Scientist: The target is BgtE-40011 from Blumeria graminis, with this sequence: MISRLSSLSIFLGLFISESAARYVCPSTKAFSDYMVGSRADEIYALGERLDSQRGGQSEYGGIKFIGSKDSGYFAFEGSFDPQEKSKIYRVQVVYSTKKTYLIEITHFRGGKTTNTCDGP

The starting minibinder is: EEPRVVVKVEDRDGYLDVRIYIYENGEPWPFEVRLPLSDRPTRTEVEFYRDDKRYELRFRRRDDEIEVEGDLRVEPLRPEDREFVREYERELEQ

In silico complex, binder last:
């Protein structure tokens, strides 16, 4: 009984799970751990190298340096889809823990909204 | 003194229609934004611009439940804010 369901789940898992979404944004757009994590690793490495060069500037080399060492983060804004101009995605990586957040930014007339995507 | 804010929320089909009324120096003025529903806890910041100022209001929300988190923040426009507004206006002029 359960073994049949388990076997089917394994096949579906192998076919689907490598691209399974771990970040889900309010627009229903979803991103894998790999997509977001790879960007986060790049941002963290770049931010660490640039930190000594920025002379205290909060934005340098395309990286935003936000807050204190205890609760601050690196941030980078860009698009995972260059065809979608109305939505920008910000990856934030906490300095001390490397905890990663994905933020969906939607531009509209007179302003913008910033939504934290649900993630692990 | 500090601006006061009143938020009115209407649940629509698939989104929240949020009206933010700013009471600053006399008559209130509204700002409207549509927030898509989310079945997961979501923190939302709404940022809008008027009279060389940037207004920020934060929400914590899930489904049709929404709550203002903290107070309205009002700051002078930053250089990047002016660039954003100018770029958006350029796109509208086409």
């Amino acid at each position: 009984m359960i073994s049949r369901l388990s076997s089917l789940s394994i096949f579906l898992g192998l076919f689907i799970s490598e691209s399974a979404a771990r970040y889900v944004c309010p627009s229903t757009k979803a991103f894998s751990d790999y997509m977001v994590g790879s960007r986060a690793d790049e941002i963290y490495a770049l931010g660490e190298r640039l930190d000594s060069q920025r002379g205290g500037q909060s934005e340098y080399g395309g990286i935003k340096f936000i807050g204190s060492k205890d609760s601050g983060y690196f941030a980078f804004e860009g698009s995972f889809d260059p065809q979608e101009k109305s939505k920008i995605y910000r990856v934030q990586v906490v300095y001390s823990t490397k905890k990663t957040y994905l933020i969906e930014i939607t531009h509209f007339r007179g302003g913008k909204t910033t939504n934290t995507c649900d993630g692990p | 003194e500090e601006p006061r804010v009143v938020v009115k929320v209407e649940d629509r089909d698939g989104y929240l229609d949020v009206r933010i009324y700013i009471y600053e120096n006399g008559e209130p003025w509204p700002f409207e934004v549509r927030l898509p529903l989310s079945d997961r806890p979501t923190r939302t910041e709404v940022e809008f611009y008027r009279d060389d100022k940037r207004y920020e209001l934060r929400f914590r929300r899930r489904d049709d439940e929404i709550e203002v988190e903290g107070d309205l923040r009002v700051e002078p426009l930053r250089p990047e804010d002016r660039e954003f507004v100018r770029e958006y206006e350029r796109e509208l002029e086409q």

Colleague: All structures and binding outcomes here come from prediction, not measurement.

Scientist: The first mutant changes binder valine 33 to glycine and arginine 43 to isoleucine. Val33 packs against target Phe108, and Arg43 makes a backbone hydrogen bond with target Thr116. Is predicted binding weaker or stronger?

Colleague: Much weaker in the prediction, with no reliable bound arrangement. Glycine removes a packing side chain and may loosen its strand, but either mutation could be responsible.

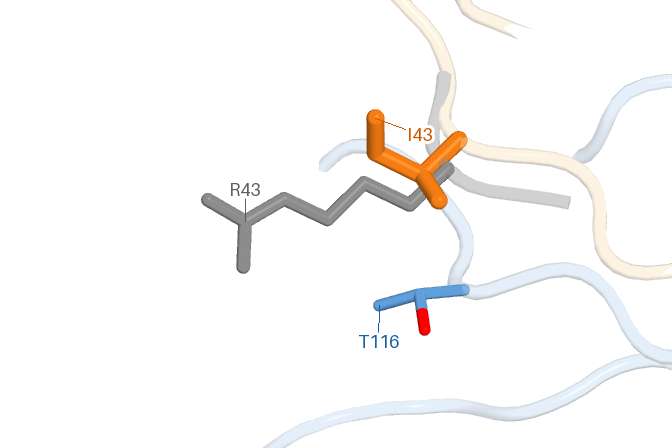
Arginine 43 to isoleucine beside target Thr116, with old side chains gray, new ones orange and target residues blue. Only one of the repeated predictions is pictured each time, with dashes for its possible hydrogen bonds; the discussion ignores those that don't recur across predictions.

Scientist: Binder Glu45 pairs its backbone with target Thr114. Should I expect glutamate 45 to isoleucine to boost binding?

Colleague: Yes, a boost is predicted, making this the current lead. The pairing stays, and binder Phe84 gains packing on target Gly111 and Lys112. Isoleucine's beta-branched side chain favors strands, so it probably steadies the paired one.

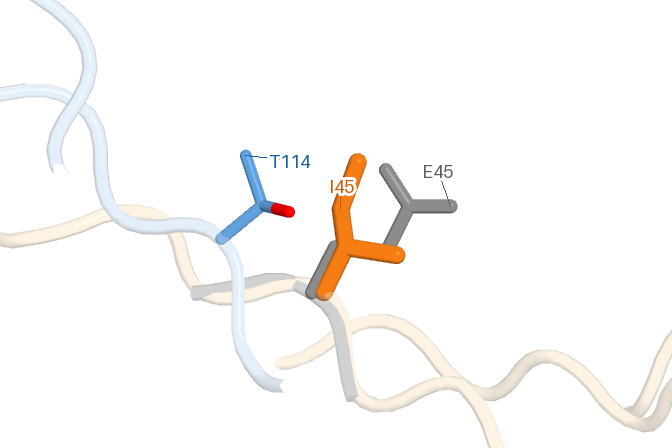
Glutamate 45 to isoleucine, with target Thr114.

Scientist: Binder Thr44 packs on and hydrogen-bonds to target Asn115. What would you expect from threonine 44 to glutamine?

Colleague: Far weaker predicted binding, without a dependable placement. Glutamine can hydrogen-bond too, but is probably too long and flexible to replace threonine here.

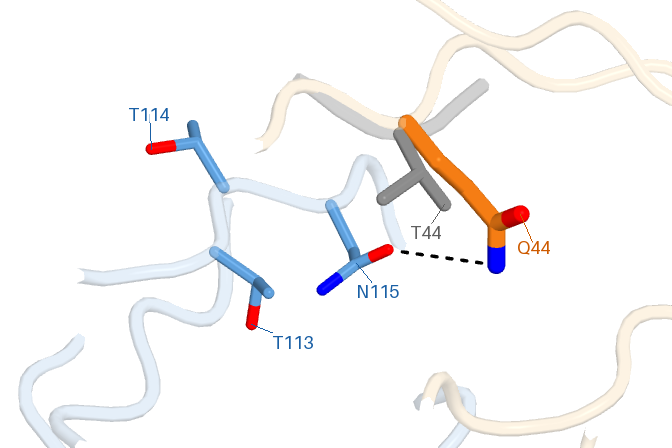
Threonine 44 to glutamine, with target Thr113, Thr114 and Asn115.

Scientist: Binder Phe31 now just grazes target Gly110, while Glu47 packs on target Lys112 and pairs with its backbone. Should I worry about phenylalanine 31 to arginine with glutamate 47 to aspartate?

Colleague: Yes, binding is predicted to worsen sharply, and no convincing complex emerges. Losing the aromatic ring might disturb the binder's fold, and aspartate suits strands poorly, but their effects aren't separated.

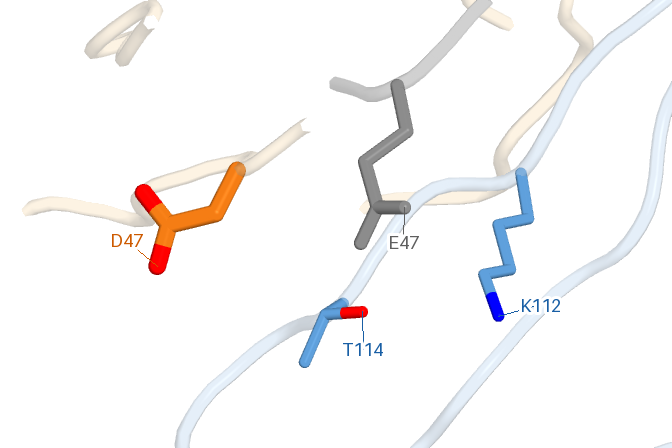
Glutamate 47 to aspartate, overlaid on the earlier design's pose, with target Lys112 and Thr114.

Scientist: Binder Leu37 brushes target Pro26, and Ile45 pairs with target Thr114. With leucine 37 to isoleucine plus isoleucine 45 to leucine, is the mutant predicted to bind more weakly or more strongly?

Colleague: More weakly, the prediction suggests. Both contacts persist, so they don't explain it. Losing beta branching at 45 may matter, though the other mutation could contribute.

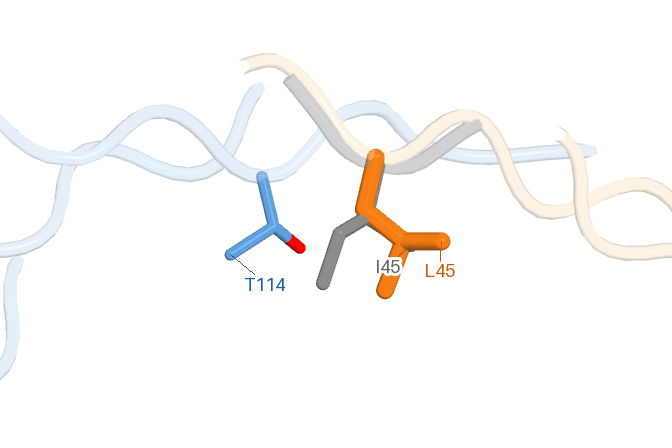
Isoleucine 45 to leucine, with target Thr114.

Scientist: In the current lead, binder Thr42 packs on target Asn115. Is threonine 42 to asparagine likely to help?

Colleague: No, expect a decline. Asn42 only skims target Pro26, Asn115, Thr116 and Asp118, and binder Arg61 loses its hydrogen bond to Asn115. Threonine's compact shape seems to fit better here.

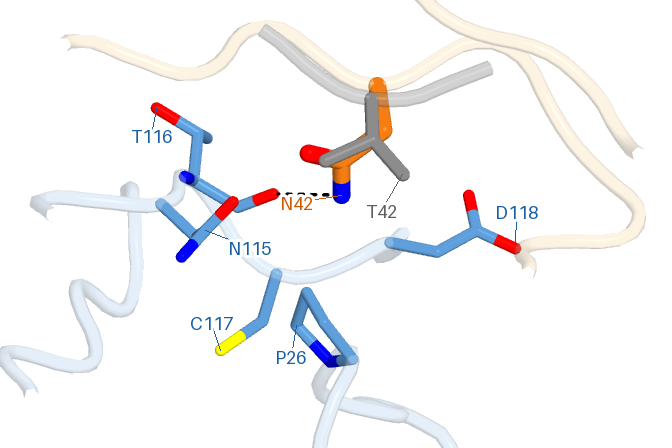
Threonine 42 to asparagine, with target Pro26, Asn115, Thr116, Cys117 and Asp118.

Scientist: Back to binder Arg43 and its backbone bond with target Thr116. What should arginine 43 to proline do to predicted binding?

Colleague: Probably weaken it. That bond disappears, and binder Thr42 stops packing on target Asn115. Proline has no backbone NH to donate, though any loosening of this end of the strand could have the same cost.

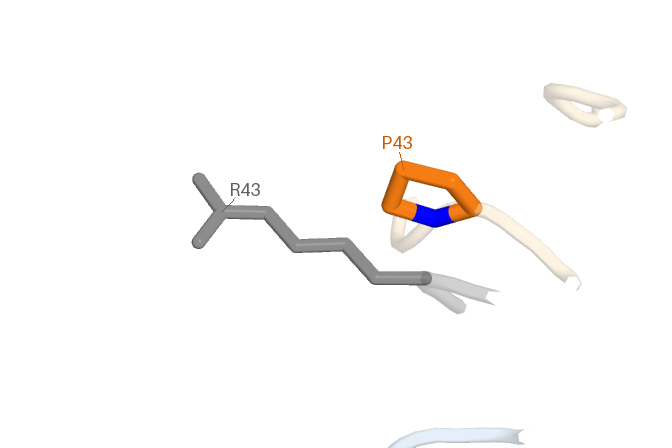
Arginine 43 to proline, with no target residue near enough to draw.

Scientist: On the binder's helix, Phe84 contacts target His107, Gly111 and Lys112. Tyr88 packs on target Phe108 and Arg109 and hydrogen-bonds to the latter's backbone. Could phenylalanine 84 to tryptophan with tyrosine 88 to alanine wreck predicted binding?

Colleague: No, predicted binding stays about level, so the current lead stands. Trp84 keeps target Gly111 and Lys112, Ala88 hardly reaches His107, and binder Tyr49 loses its packing on Gly111. Either Tyr88's contacts are dispensable or the larger tryptophan compensates.

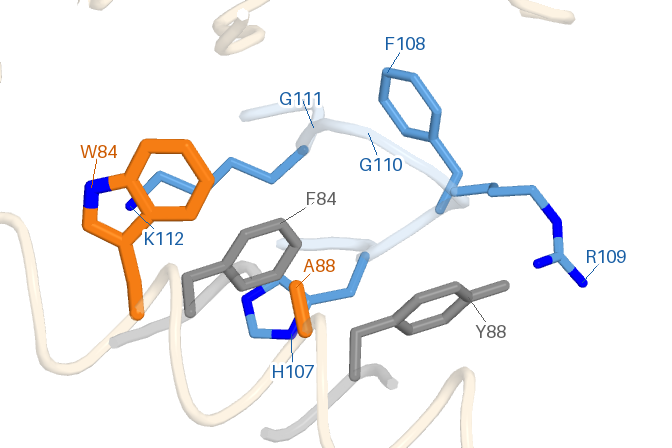
Phenylalanine 84 to tryptophan and tyrosine 88 to alanine, with target His107 through Lys112.

Scientist: Binder Thr42 rests on target Asn115, and Glu47 on target Lys112. Is threonine 42 to arginine with glutamate 47 to aspartate expected to be weaker or stronger?

Colleague: Weaker, by prediction. Arg42 shifts to target Pro26 and the Val24 backbone, while Asp47 keeps glutamate's contacts. Binder Asp81 gains a salt bridge to target Lys112, but binder Arg78 nears that same positive charge, and binder Arg40 and Phe84 lose packing. Those losses may outweigh the gains. Evidently Asp47 doesn't always prevent a modelled complex.

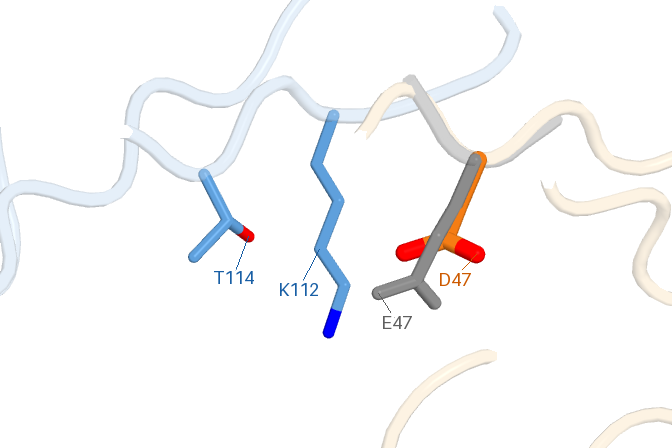
Glutamate 47 to aspartate, with target Lys112 and Thr114.

Scientist: Binder Arg43 pairs with target Thr116 through its backbone. Should I expect a boost from arginine 43 to serine?

Colleague: No, a decline is predicted. As with proline, the backbone bond goes, along with binder Thr42's packing on target Asn115. Serine does have a backbone NH, so arginine's side chain probably helps hold the strand in position.

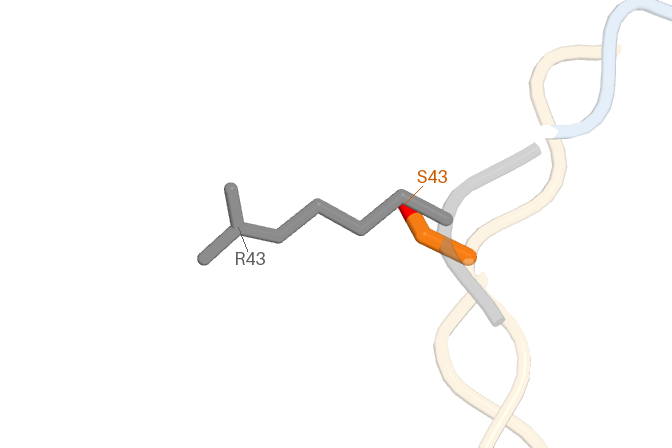
Arginine 43 to serine, with no target residue near enough to draw.

Scientist: Val85, on the binder's helix, has no consistent target contact. What do you expect from valine 85 to glutamine?

Colleague: It is predicted to strengthen binding, and this mutant becomes the current lead. Gln85 hydrogen-bonds to the backbone of target Phe108 and Gly110 and packs on Gly110. Its longer, polar side chain reaches backbone groups that valine cannot bond with. That apparently outweighs binder Phe84 losing target Gly111 and Lys112, and binder Arg78 approaching Lys112.

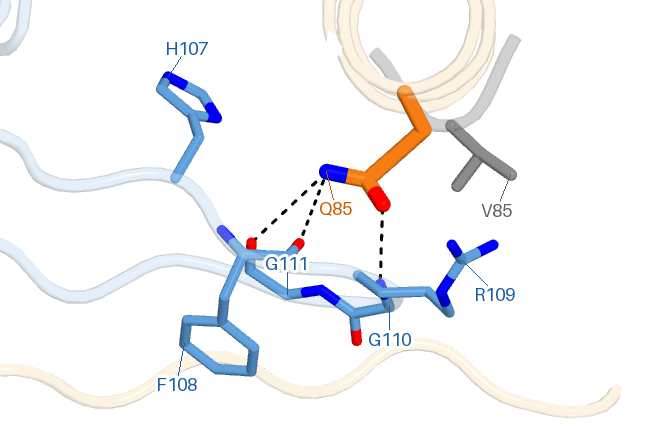
Valine 85 to glutamine, with target His107 through Gly111.

Scientist: Arg78, in a binder loop, now lies near target Lys64 and Lys112, both also positive. Should arginine 78 to asparagine worry me?

Colleague: No, it seems to leave predicted binding alone, and isn't kept. Asn78 makes no lasting target contact. The repulsion was probably mild, since flexible, exposed charges are screened by water.

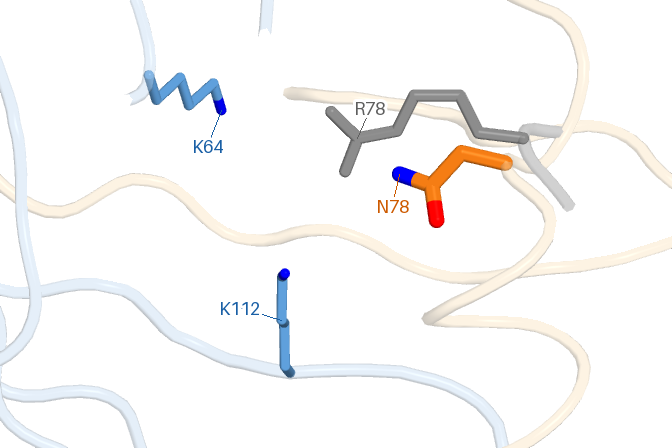
Arginine 78 to asparagine, with target Lys64 and Lys112.

Scientist: Binder Ile45 still pairs with target Thr114. Would isoleucine 45 to aspartate make modelled binding weaker or stronger?

Colleague: Weaker, most likely, although the backbone bond survives. Isoleucine has now fared better than glutamate, aspartate and the leucine double mutant, suggesting that strand preference matters here.

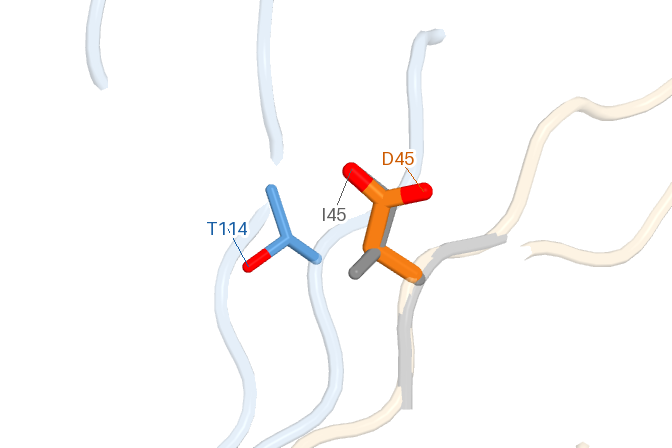
Isoleucine 45 to aspartate, with target Thr114.

Scientist: Binder Tyr49 pairs with the backbone of target Gly110 and packs on Gly110 and Gly111. Should I expect tyrosine 49 to lysine to improve binding?

Colleague: No, expect a steep decline, with no trustworthy bound pose. Glycines leave backbone exposed for a ring to lie against, and tyrosine's size and shape may suit that surface. Lysine also brings positive charge toward a region containing target Arg109 and Lys112.

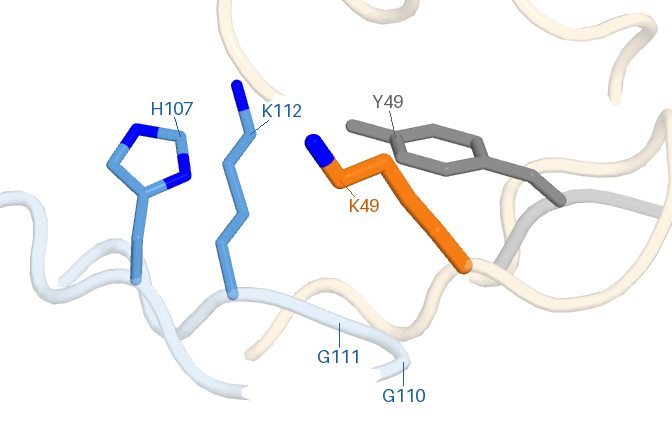
Tyrosine 49 to lysine, with target His107, Gly110, Gly111 and Lys112.

Scientist: Binder Val33 packs on target Phe108, and Glu89 forms a salt bridge with target Arg109. What would valine 33 to phenylalanine plus glutamate 89 to aspartate do?

Colleague: They are predicted to weaken binding. Asp89 keeps the bridge, but Phe33 contacts target Thr113 instead of Phe108, and binder Thr42 loses target Asn115. The ring may be too bulky, though neither mutation is isolated.

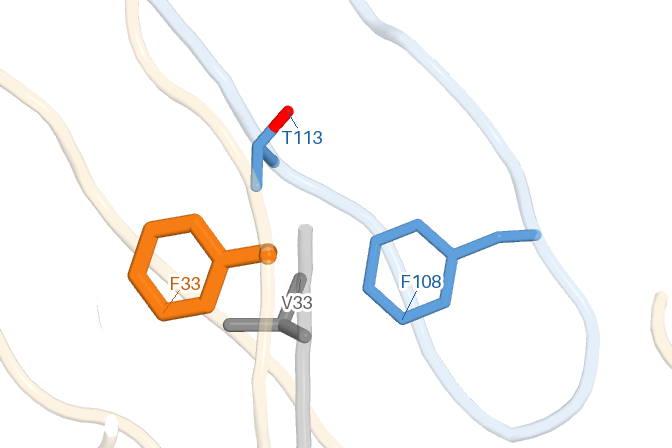
Valine 33 to phenylalanine, with target Phe108 and Thr113.

Scientist: Binder Tyr49 lies against target Gly110 and Gly111, and Phe84 against target His107. Should I be worried about tyrosine 49 to tryptophan with phenylalanine 84 to threonine?

Colleague: Yes, predicted binding is far worse. Both positions keep their contacts, and binder Thr42's lost packing on target Asn115 hardly explains so large a drop. Either mutation could be responsible, but an aromatic ring at 49 is no guarantee.

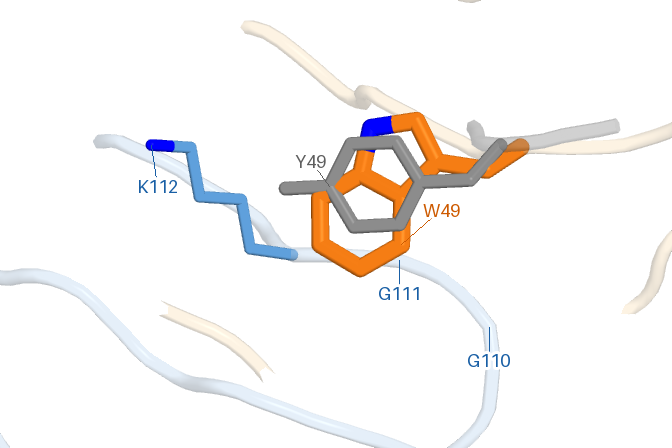
Tyrosine 49 to tryptophan, with target Gly110, Gly111 and Lys112.

Scientist: Binder Phe84 packs on target His107, while Leu92 has no regular target contact now. Is phenylalanine 84 to glutamate with leucine 92 to phenylalanine expected to be weaker or stronger?

Colleague: Stronger, the prediction says, so both are kept. Glu84 still packs on target His107, hydrogen-bonds to it and forms a salt bridge with target Lys112. Phe92 packs on target His107, Phe108 and Arg109. Binder Tyr88 trades target Phe108 for target Ile88, and binder Arg78 moves away from Lys112. Charge pairing and broader packing could both help, so neither mutation gets sole credit.

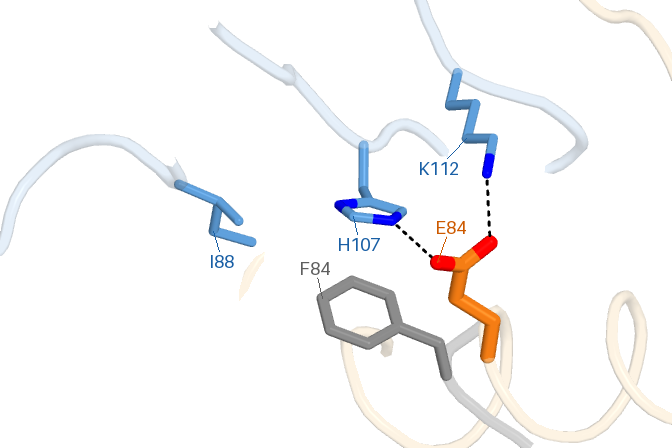
Phenylalanine 84 to glutamate, with target Ile88, His107 and Lys112.

Scientist: Which design is best overall?

Colleague: That last mutant, carrying Ile45, Glu84, Gln85 and Phe92. It has a confidently modelled interface and is predicted to bind far better than the starting design. Its sequence is: EEPRVVVKVEDRDGYLDVRIYIYENGEPWPFEVRLPLSDRPTRTIVEFYRDDKRYELRFRRRDDEIEVEGDLRVEPLRPEDREEQREYEREFEQ

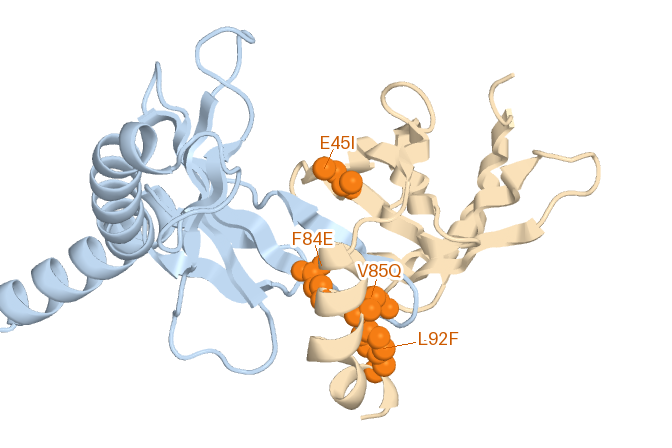
The final complex, with the target pale blue, the binder pale orange and side chains differing from the start as orange spheres.

Scientist: So what does this target want from a binder?

Colleague: The predictions favor a strand whose residues 43, 45, 47 and 49 pair with the backbone of target Thr116, Thr114, Lys112 and Gly110. They prefer Arg43 and beta-branched Ile45 along it, compact threonines at 42 and 44 against target Asn115, and Tyr49 over the target's glycines. Binder Val33 supplies modest hydrophobic bulk against target Phe108.

On the helix, they favor glutamine at 85 bonding to the backbone around target Gly110, and, as a pair, glutamate at 84 by target His107 and Lys112 with phenylalanine at 92 against His107 through Arg109.

They disfavor proline or serine at 43, asparagine at 42, glutamine at 44, acidic residues at 45 and lysine at 49. Above all, avoid disturbing the paired strand, which appears to anchor the interface.